The target was a bacterial GxxExxY protein: MSDLNVISGDIIKAAIEVHKELGPGLLESVYRKCLAKVLRDMGYEVDEEIYLPLTFRGSVVEENAYRIDLLVNKSVIVEVKSVGELKPLFSKQTGTYLKLMDLQLGLLINFNVSLLKDGIKRIVNNFEQ

The starting antibody Fv, numbered sequentially along each chain, was: VH: QVQLQESGPGLVKPSQTLSLTCSFSGFSLSTEDMAVGWIRQPSGKGLEWLAHIYYDDDKLYNPSLKSRLTISKDTSKNQVSLKITSVTAADTAVYFCAHSRVGNRFYRYWGQGTLVTVSS VL: DIQMTQSTSSLSASVGDRVTITCRASQSVLILLNWYQQKPGKAVKLLIYYSFLRRSGVPSRFSGSGSGTDYTLTISSLQQEDFATYFCQQGANQSLTFGQGTKLEIK

Structure prediction before any mutation:
Amino acid sequence: MSDLNVISGDIIKAAIEVHKELGPGLLESVYRKCLAKVLRDMGYEVDEEIYLPLTFRGSVVEENAYRIDLLVNKSVIVEVKSVGELKPLFSKQTGTYLKLMDLQLGLLINFNVSLLKDGIKRIVNNFEQ
Amino acid sequence: QVQLQESGPGLVKPSQTLSLTCSFSGFSLSTEDMAVGWIRQPSGKGLEWLAHIYYDDDKLYNPSLKSRLTISKDTSKNQVSLKITSVTAADTAVYFCAHSRVGNRFYRYWGQGTLVTVSS
Amino acid sequence: DIQMTQSTSSLSASVGDRVTITCRASQSVLILLNWYQQKPGKAVKLLIYYSFLRRSGVPSRFSGSGSGTDYTLTISSLQQEDFATYFCQQGANQSLTFGQGTKLEIK
């Protein structure tokens, strides 16, 4: 098993702890900050709000085109939502971030749910290779 | 697994055209968001990026060398070629091909390189 | 063109030392800065991409940092296998310019 499966399992565990303590209905930034804290307390390196430029035909056309909510151990992307319903666009965005950063695994987590397991989507980029 | 291997003439006379071929495996340039680039290294010097070709035949060239460079692909053979016209001694270098993807601004897998010497 | 400057062309250090290699861009490259390792007779290896992302399989003693114009590669505890030449490379424009390289020699 790869380290990515261990990391993603721990992210899901941490997200469940945050959701159990806070419940649904808060701002995305609250869940992001609390999730980052729990993951850091578990010993993970967590980067928050990473901005990526958009390059097109070898040129930067937008300096802050994309924002990634969390990056865990430089390896797993986590996108945090607090919405009534996940849109297909959110999964596409996470997949785009994985390709741009040459990473294999992301989690899209909507905290505005009754059971957190119902708010989690796993997004992959060539993960089984 | 991604693998790339360069081949070239070894020795080229000044004013001639240098032709290089990159043969690769583990990816395709016909149906994926892949790309191949060429980089060279003169003896005892740094790396110089030359050209880049995407799966959809879009191309980028080093602006200082653009008039002398032609990059092309043969997707059926899993090959990318680079031609450099009107060579001089300054074109003596080890030539590398390398793998990238659309949107990536780095080269993940590199070939071992092939030495080309420009000499009379 | 964006010029990439590695002001130190060669440096020597002992096994176990913390080593820092610097790279300066003539204009901002917006974290699109990569680090490569080259050993004689070997293929070039990507170590760090986008300033701080470590390629899978690269030892954790390698780390990168920086934004804008100033970037560093750090080796926290130098090992014998780390002697090599290290190149930075910017990805912010079509030229994909490399630095001149820093040769790390182990005493």
């Amino acid at each position: 098993m790869s380290d990515l499966n261990v990391i993603s399992g721990d992210i899901i565990k941490a997200a469940i702890e945050v959701h159990k303590e806070l419940g649904p209905g808060l701002l995305e930034s609250v869940y992001r900050k609390c999730l980052a804290k729990v993951l850091r307390d578990m010993g993970y390196e967590v980067d928050e709000e990473i901005y990526l430029p958009l390059t097109f035909r070898g040129s930067v056309v937008e300096e802050n085109a994309y924002r990634i909510d969390l990056l865990v151990n430089k390896s797993v992307i986590v996108e945090v939502k607090s919405v009534g319903e996940l849109k297909p666009l959110f999964s596409k965005q996470t997949g785009t971030y994985l390709k741009l950063m040459d990473l294999q695994l992301g989690l899209l987590i909507n905290f505005n749910v009754s059971l957190l397991k119902d708010g989690i989507k796993r997004i992959v980029n060539n993960f089984e290779q | 697994q991604v693998q790339l291997q360069e081949s070239g003439p070894g020795l080229v006379k000044p004013s001639q055209t240098l032709s290089l071929t990159c043969s690769f495996s583990g990816f395709s340039l016909s149906t994926e968001d892949m790309a191949v680039g060429w980089i060279r290294q003169p003896s005892g010097k740094g790396l110089e990026w030359l050209a880049h070709i995407y799966y959809d035949d879009d191309k980028l060239y080093n602006p200082s060398l653009k008039s002398r460079l032609t990059i092309s692909k043969d997707t059926s053979k899993n090959q990318v070629s680079l031609k450099i016209t009107s060579v001089t001694a300054a074109d003596t270098a080890v030539y590398f091909c390398a793998h990238s993807r659309v949107g990536n601004r780095f080269y993940r897998y590199w070939g071992q390189g092939t030495l080309v010497t420009v000499s009379s | 063109d964006i010029q990439m400057t590695q002001s130190t062309s060669s440096l020597s250090a002992s096994v176990g030392d913390r080593v820092t290699i610097t790279c300066r861009a003539s204009q901002s490259v917006l974290i699109l800065l990569n680090w490569y390792q080259q050993k004689p007779g070997k293929a070039v290896k990507l170590l760090i991409y986008y300033s701080f992302l470590r390629r899978s399989g690269v030892p954790s003693r390698f780390s990168g940092s920086g934004s804008g114009t100033d970037y560093t590669l750090t080796i926290s505890s130098l090992q014998q296998e780390d002697f090599a030449t290290y190149f930075c490379q910017q990805g912010a424009n079509q030229s994909l310019t490399f630095g001149q390289g820093t040769k790390l020699e182990i005493k």

All structures and changes in binding described here were predicted by computation, and none was measured.

The first mutant changed L to S at light position 32, in CDR-L1, where the leucine rested against target P53. The predicted effect was negative, and the starting antibody remained the working design. The serine could not be placed reliably, but a small polar side chain probably made a poor substitute for leucine against the nonpolar proline ring.

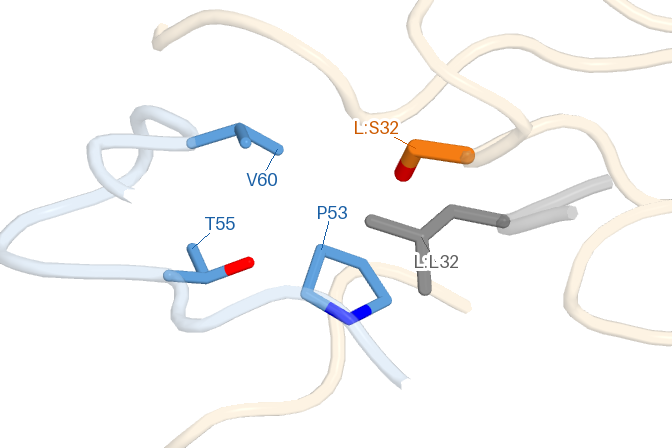
L to S at light position 32, with the old side chain in gray, the new one in orange and target P53, T55 and V60 in blue. These views use one predicted model apiece and draw its polar contacts as dashes; the description keeps to bonds found in a majority of the models.

In CDR-H3, R to K at heavy position 101 replaced an arginine that grazed target N125 and N126. This was neutral for predicted binding and was not kept. The lysine formed a salt bridge with target D102, while light N93 lost its backbone hydrogen bond to target G58, so gain and loss may have cancelled.

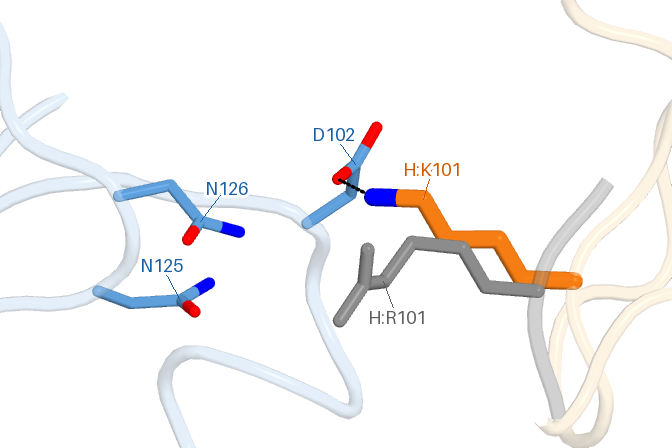
R to K at heavy position 101, with target D102, N125 and N126.

In the same loop, R to H at heavy position 105 altered a residue lying against target T55 and G58. Predicted binding hardly moved, and the arginine stayed. The histidine touched T55 and hydrogen-bonded to it but no longer reached G58, and light Y50 gained a hydrogen bond to the backbone of target L100. New hydrogen bonds often do little more than replace those made with water, which may have been the case here.

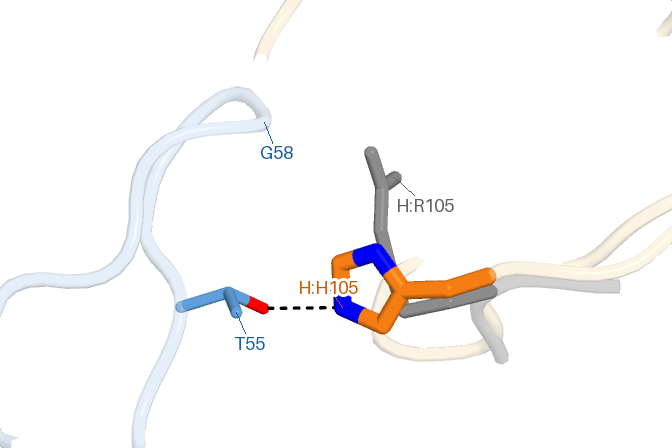
R to H at heavy position 105, with target T55 and G58.

Next came R to K at heavy position 108, where the CDR-H3 arginine formed a salt bridge with target D102. The predicted effect was positive, and this mutant became the working design. The lysine kept the bridge and also fitted closely against D102, although light L53 lost contact with target K74. The same charge on a slimmer side chain apparently suited this acidic loop residue better.

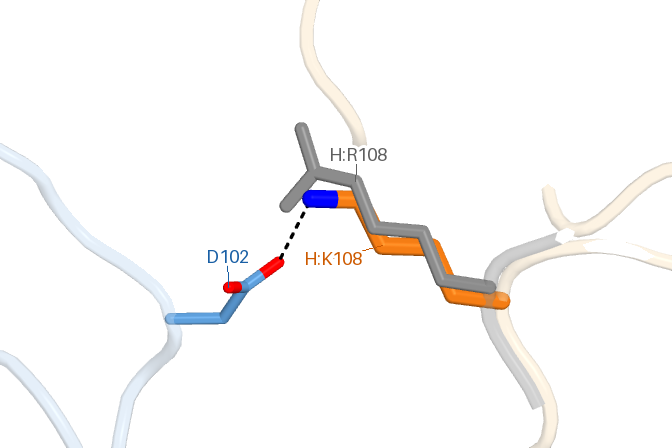
R to K at heavy position 108, with target D102.

L to D at light position 32 put an acid in place of the leucine that met target P53. The predicted effect was strongly negative, so the leucine was retained. No dependable placement emerged for the aspartate. Together with the serine result, this suggested a need for a nonpolar side chain, with a charge especially costly to shield from water.

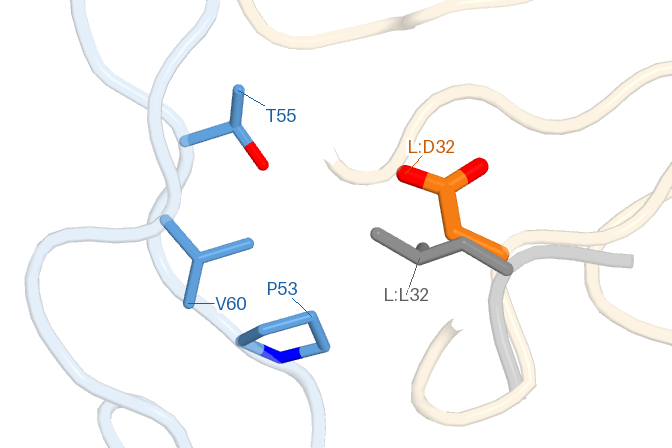
L to D at light position 32, with target P53, T55 and V60.

In CDR-L2, S to I at light position 56 enlarged a residue that only brushed target M1. With a neutral predicted effect, the mutation was left behind. The isoleucine reached target Q104, but that contact was perhaps too peripheral to matter.

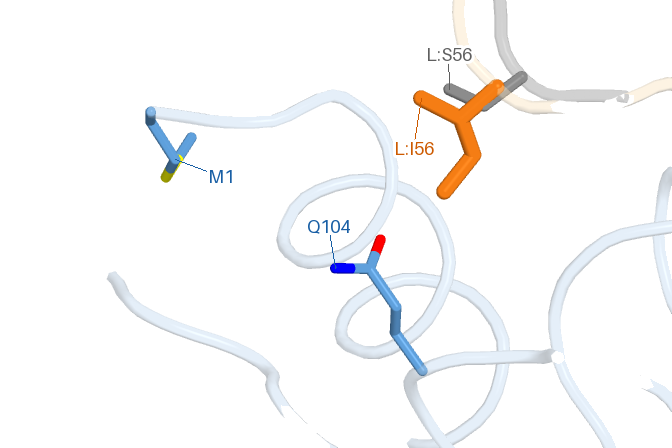
S to I at light position 56, with target M1 and Q104.

L to I at heavy position 60, in CDR-H2, reshaped a side chain that made only glancing contact with target R57 and G58 in the working design. Predicted binding was essentially unchanged, and the leucine stayed. The isomer skimmed the same residues, so moving the branch point probably changed little that the target could feel.

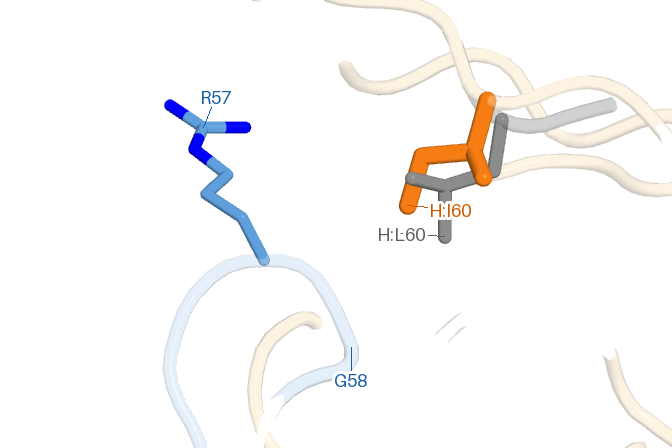
L to I at heavy position 60, with target R57 and G58.

F to M at light position 52 removed a CDR-L2 ring that leaned on target I50 and K74. The predicted effect was neutral, leaving the working design as it was. Methionine held both contacts, suggesting that a long, flexible nonpolar chain could stand in for the ring.

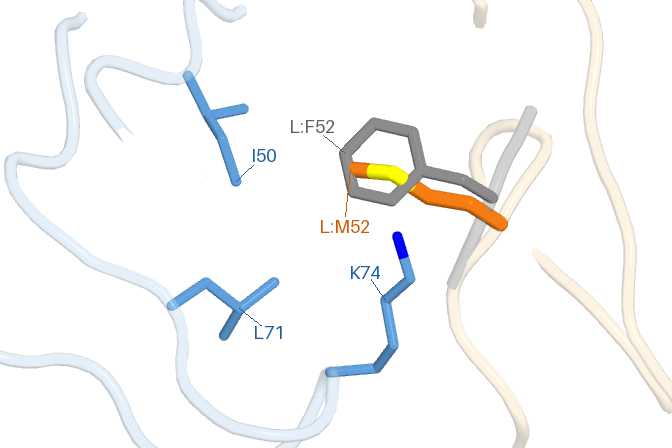
F to M at light position 52, with target I50, L71 and K74.

S to G at light position 56 took away the side chain that lay just within reach of target M1. This also proved neutral in the prediction and was not adopted. The glycine had no lasting contact with the target, and light L30 slipped away from target P53. Since neither a larger nor a smaller residue mattered, position 56 seemed to contribute little.

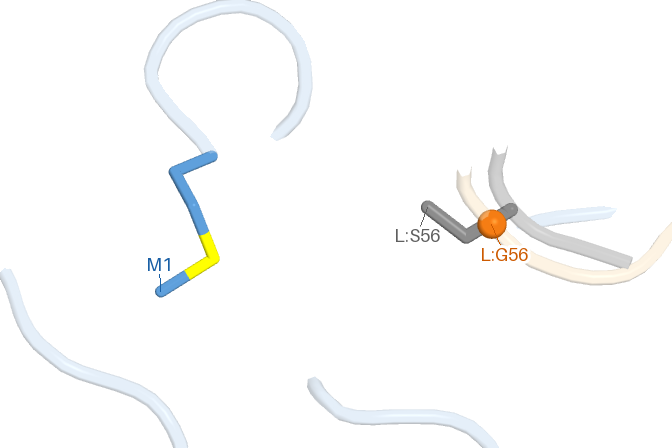
S to G at light position 56, with target M1.

F to W at light position 52 enlarged the ring that sat against target I50 and K74. Here the predicted effect was negative, and phenylalanine was kept. Tryptophan preserved both contacts and added target D47, while light L30 parted from target P53. That same loss had been harmless in the glycine mutant, so a likelier cause was an awkward fit of the bulkier ring.

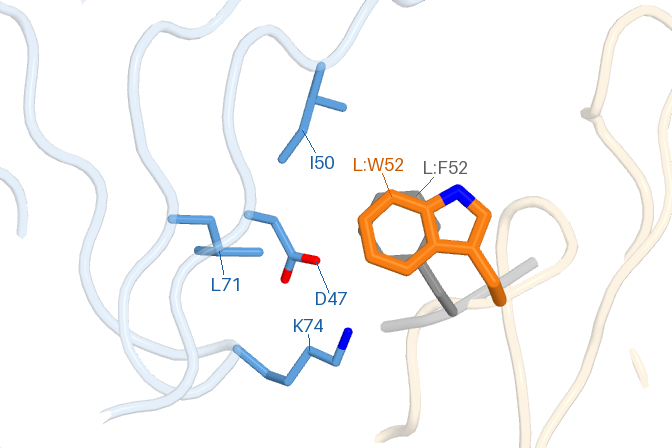
F to W at light position 52, with target D47, I50, L71 and K74.

R to P at heavy position 105 exchanged the long arginine beside target T55 and G58 for a compact ring. The effect on predicted binding was positive, and the proline joined heavy K108 in the working design. It still touched T55, and new contacts appeared between heavy Y54 and target R57, light I31 and target P53, and light L32 and target T55. Light L30 lost target P53, and light F52 lost target I50. Proline restricts the backbone as arginine and histidine do not, so it may have steadied CDR-H3 and let the antibody settle differently.

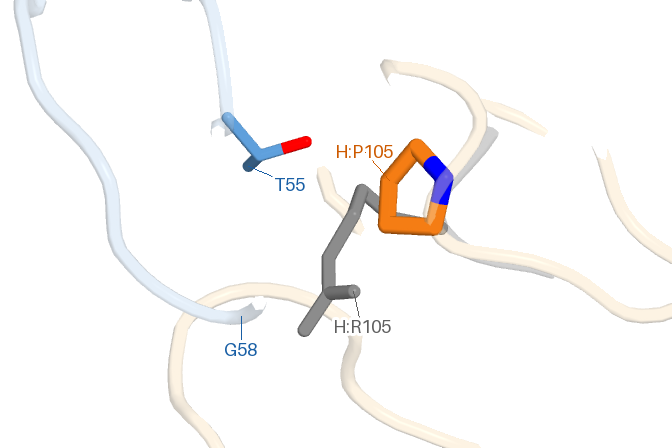
R to P at heavy position 105, with target T55 and G58.

In CDR-L3, G to D at light position 91 added a charged side chain where glycine had faint contact with target T55. The mutation had a negative predicted effect and was dropped. The aspartate only grazed target T55 and G58, while light Y50 gained contact with target L52 and heavy P105 lost T55. The acid probably crowded the site without finding a partner for its charge.

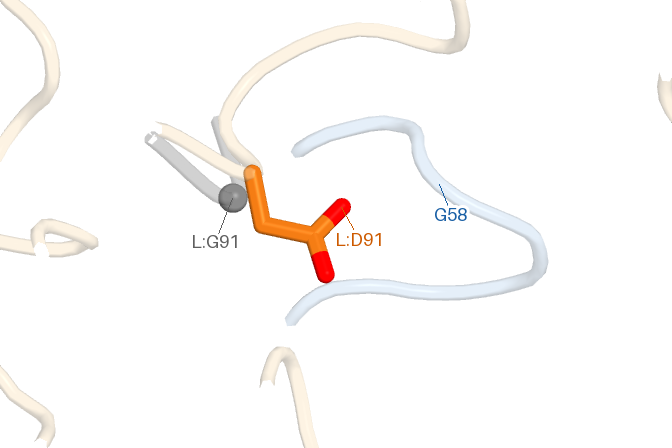
G to D at light position 91, with target G58.

D to A at heavy position 58 removed a CDR-H2 carboxylate that formed a salt bridge with target R57. The predicted effect was positive, and the alanine was carried into the working design. It nestled against R57, which heavy L60 now also contacted firmly. A salt bridge does not always repay the cost of shedding water, and nonpolar contact with the long arginine side chain may have been worth more at this position.

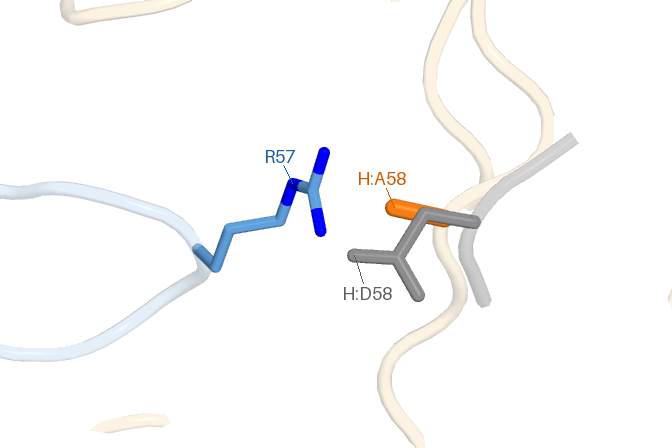
D to A at heavy position 58, with target R57.

F to L at light position 52 replaced the ring, by now resting on target K74 alone, with a branched aliphatic group. The prediction showed a negative effect, so phenylalanine remained. Leucine still met K74, and light Q94 gained a hydrogen bond to the backbone of target R57, so the contacts did not explain the result. With methionine tolerated earlier and tryptophan not, shape may have mattered more than aromatic character.

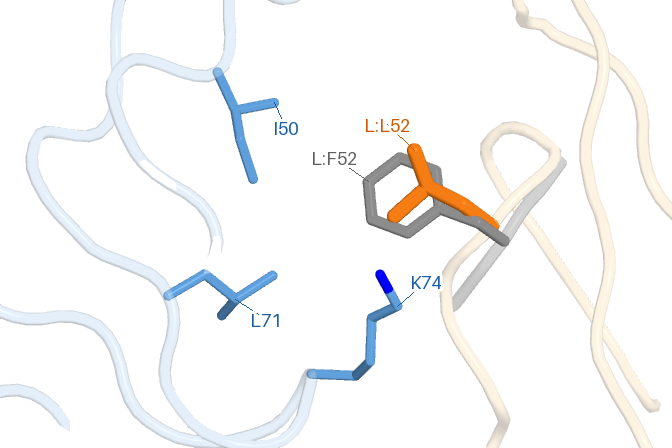
F to L at light position 52, with target I50, L71 and K74.

The best design carried three heavy-chain mutations: D to A at position 58, R to P at position 105 and R to K at position 108. Their combined predicted effect relative to the start was strongly positive, and the interface was modelled with confidence. Its sequence was: VH: QVQLQESGPGLVKPSQTLSLTCSFSGFSLSTEDMAVGWIRQPSGKGLEWLAHIYYDDAKLYNPSLKSRLTISKDTSKNQVSLKITSVTAADTAVYFCAHSRVGNPFYKYWGQGTLVTVSS VL: DIQMTQSTSSLSASVGDRVTITCRASQSVLILLNWYQQKPGKAVKLLIYYSFLRRSGVPSRFSGSGSGTDYTLTISSLQQEDFATYFCQQGANQSLTFGQGTKLEIK

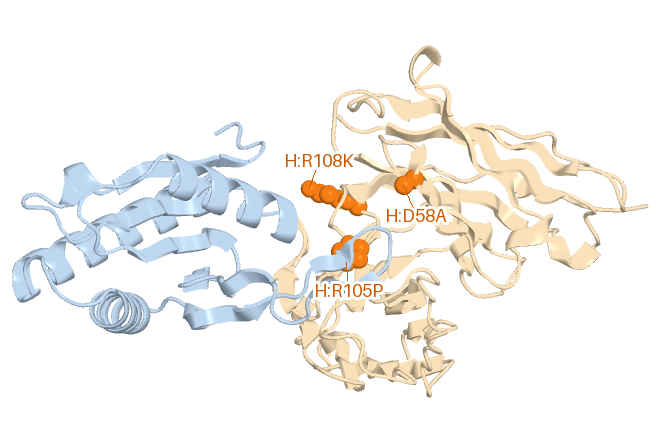
The whole final complex, with the target in pale blue, the antibody in pale orange and the side chains that differ from the start as orange spheres.

The predictions favored a binder that engaged two main stretches of this target. Along target K99 to D102, they preferred lysine to arginine at heavy 108 as the partner of D102, with heavy F106 alongside and heavy N104, light Y49 and light Y50 hydrogen-bonding to the target backbone. Along target P53 to G58, they favored nonpolar leucine at light 32 against P53, proline at heavy 105 and a small uncharged residue at heavy 58. In that arrangement heavy Y54, A58 and L60 surrounded target R57, heavy D56 supplied its salt bridge, and light Q94 bonded to the backbone of target G58.

Near target K74, phenylalanine suited light 52, with methionine comparable where it was tried. The substitutions at heavy 60, heavy 101 and light 56 made little predicted difference. The predictions argued against serine and especially aspartate at light 32, aspartate in place of glycine at light 91, and tryptophan or leucine at light 52.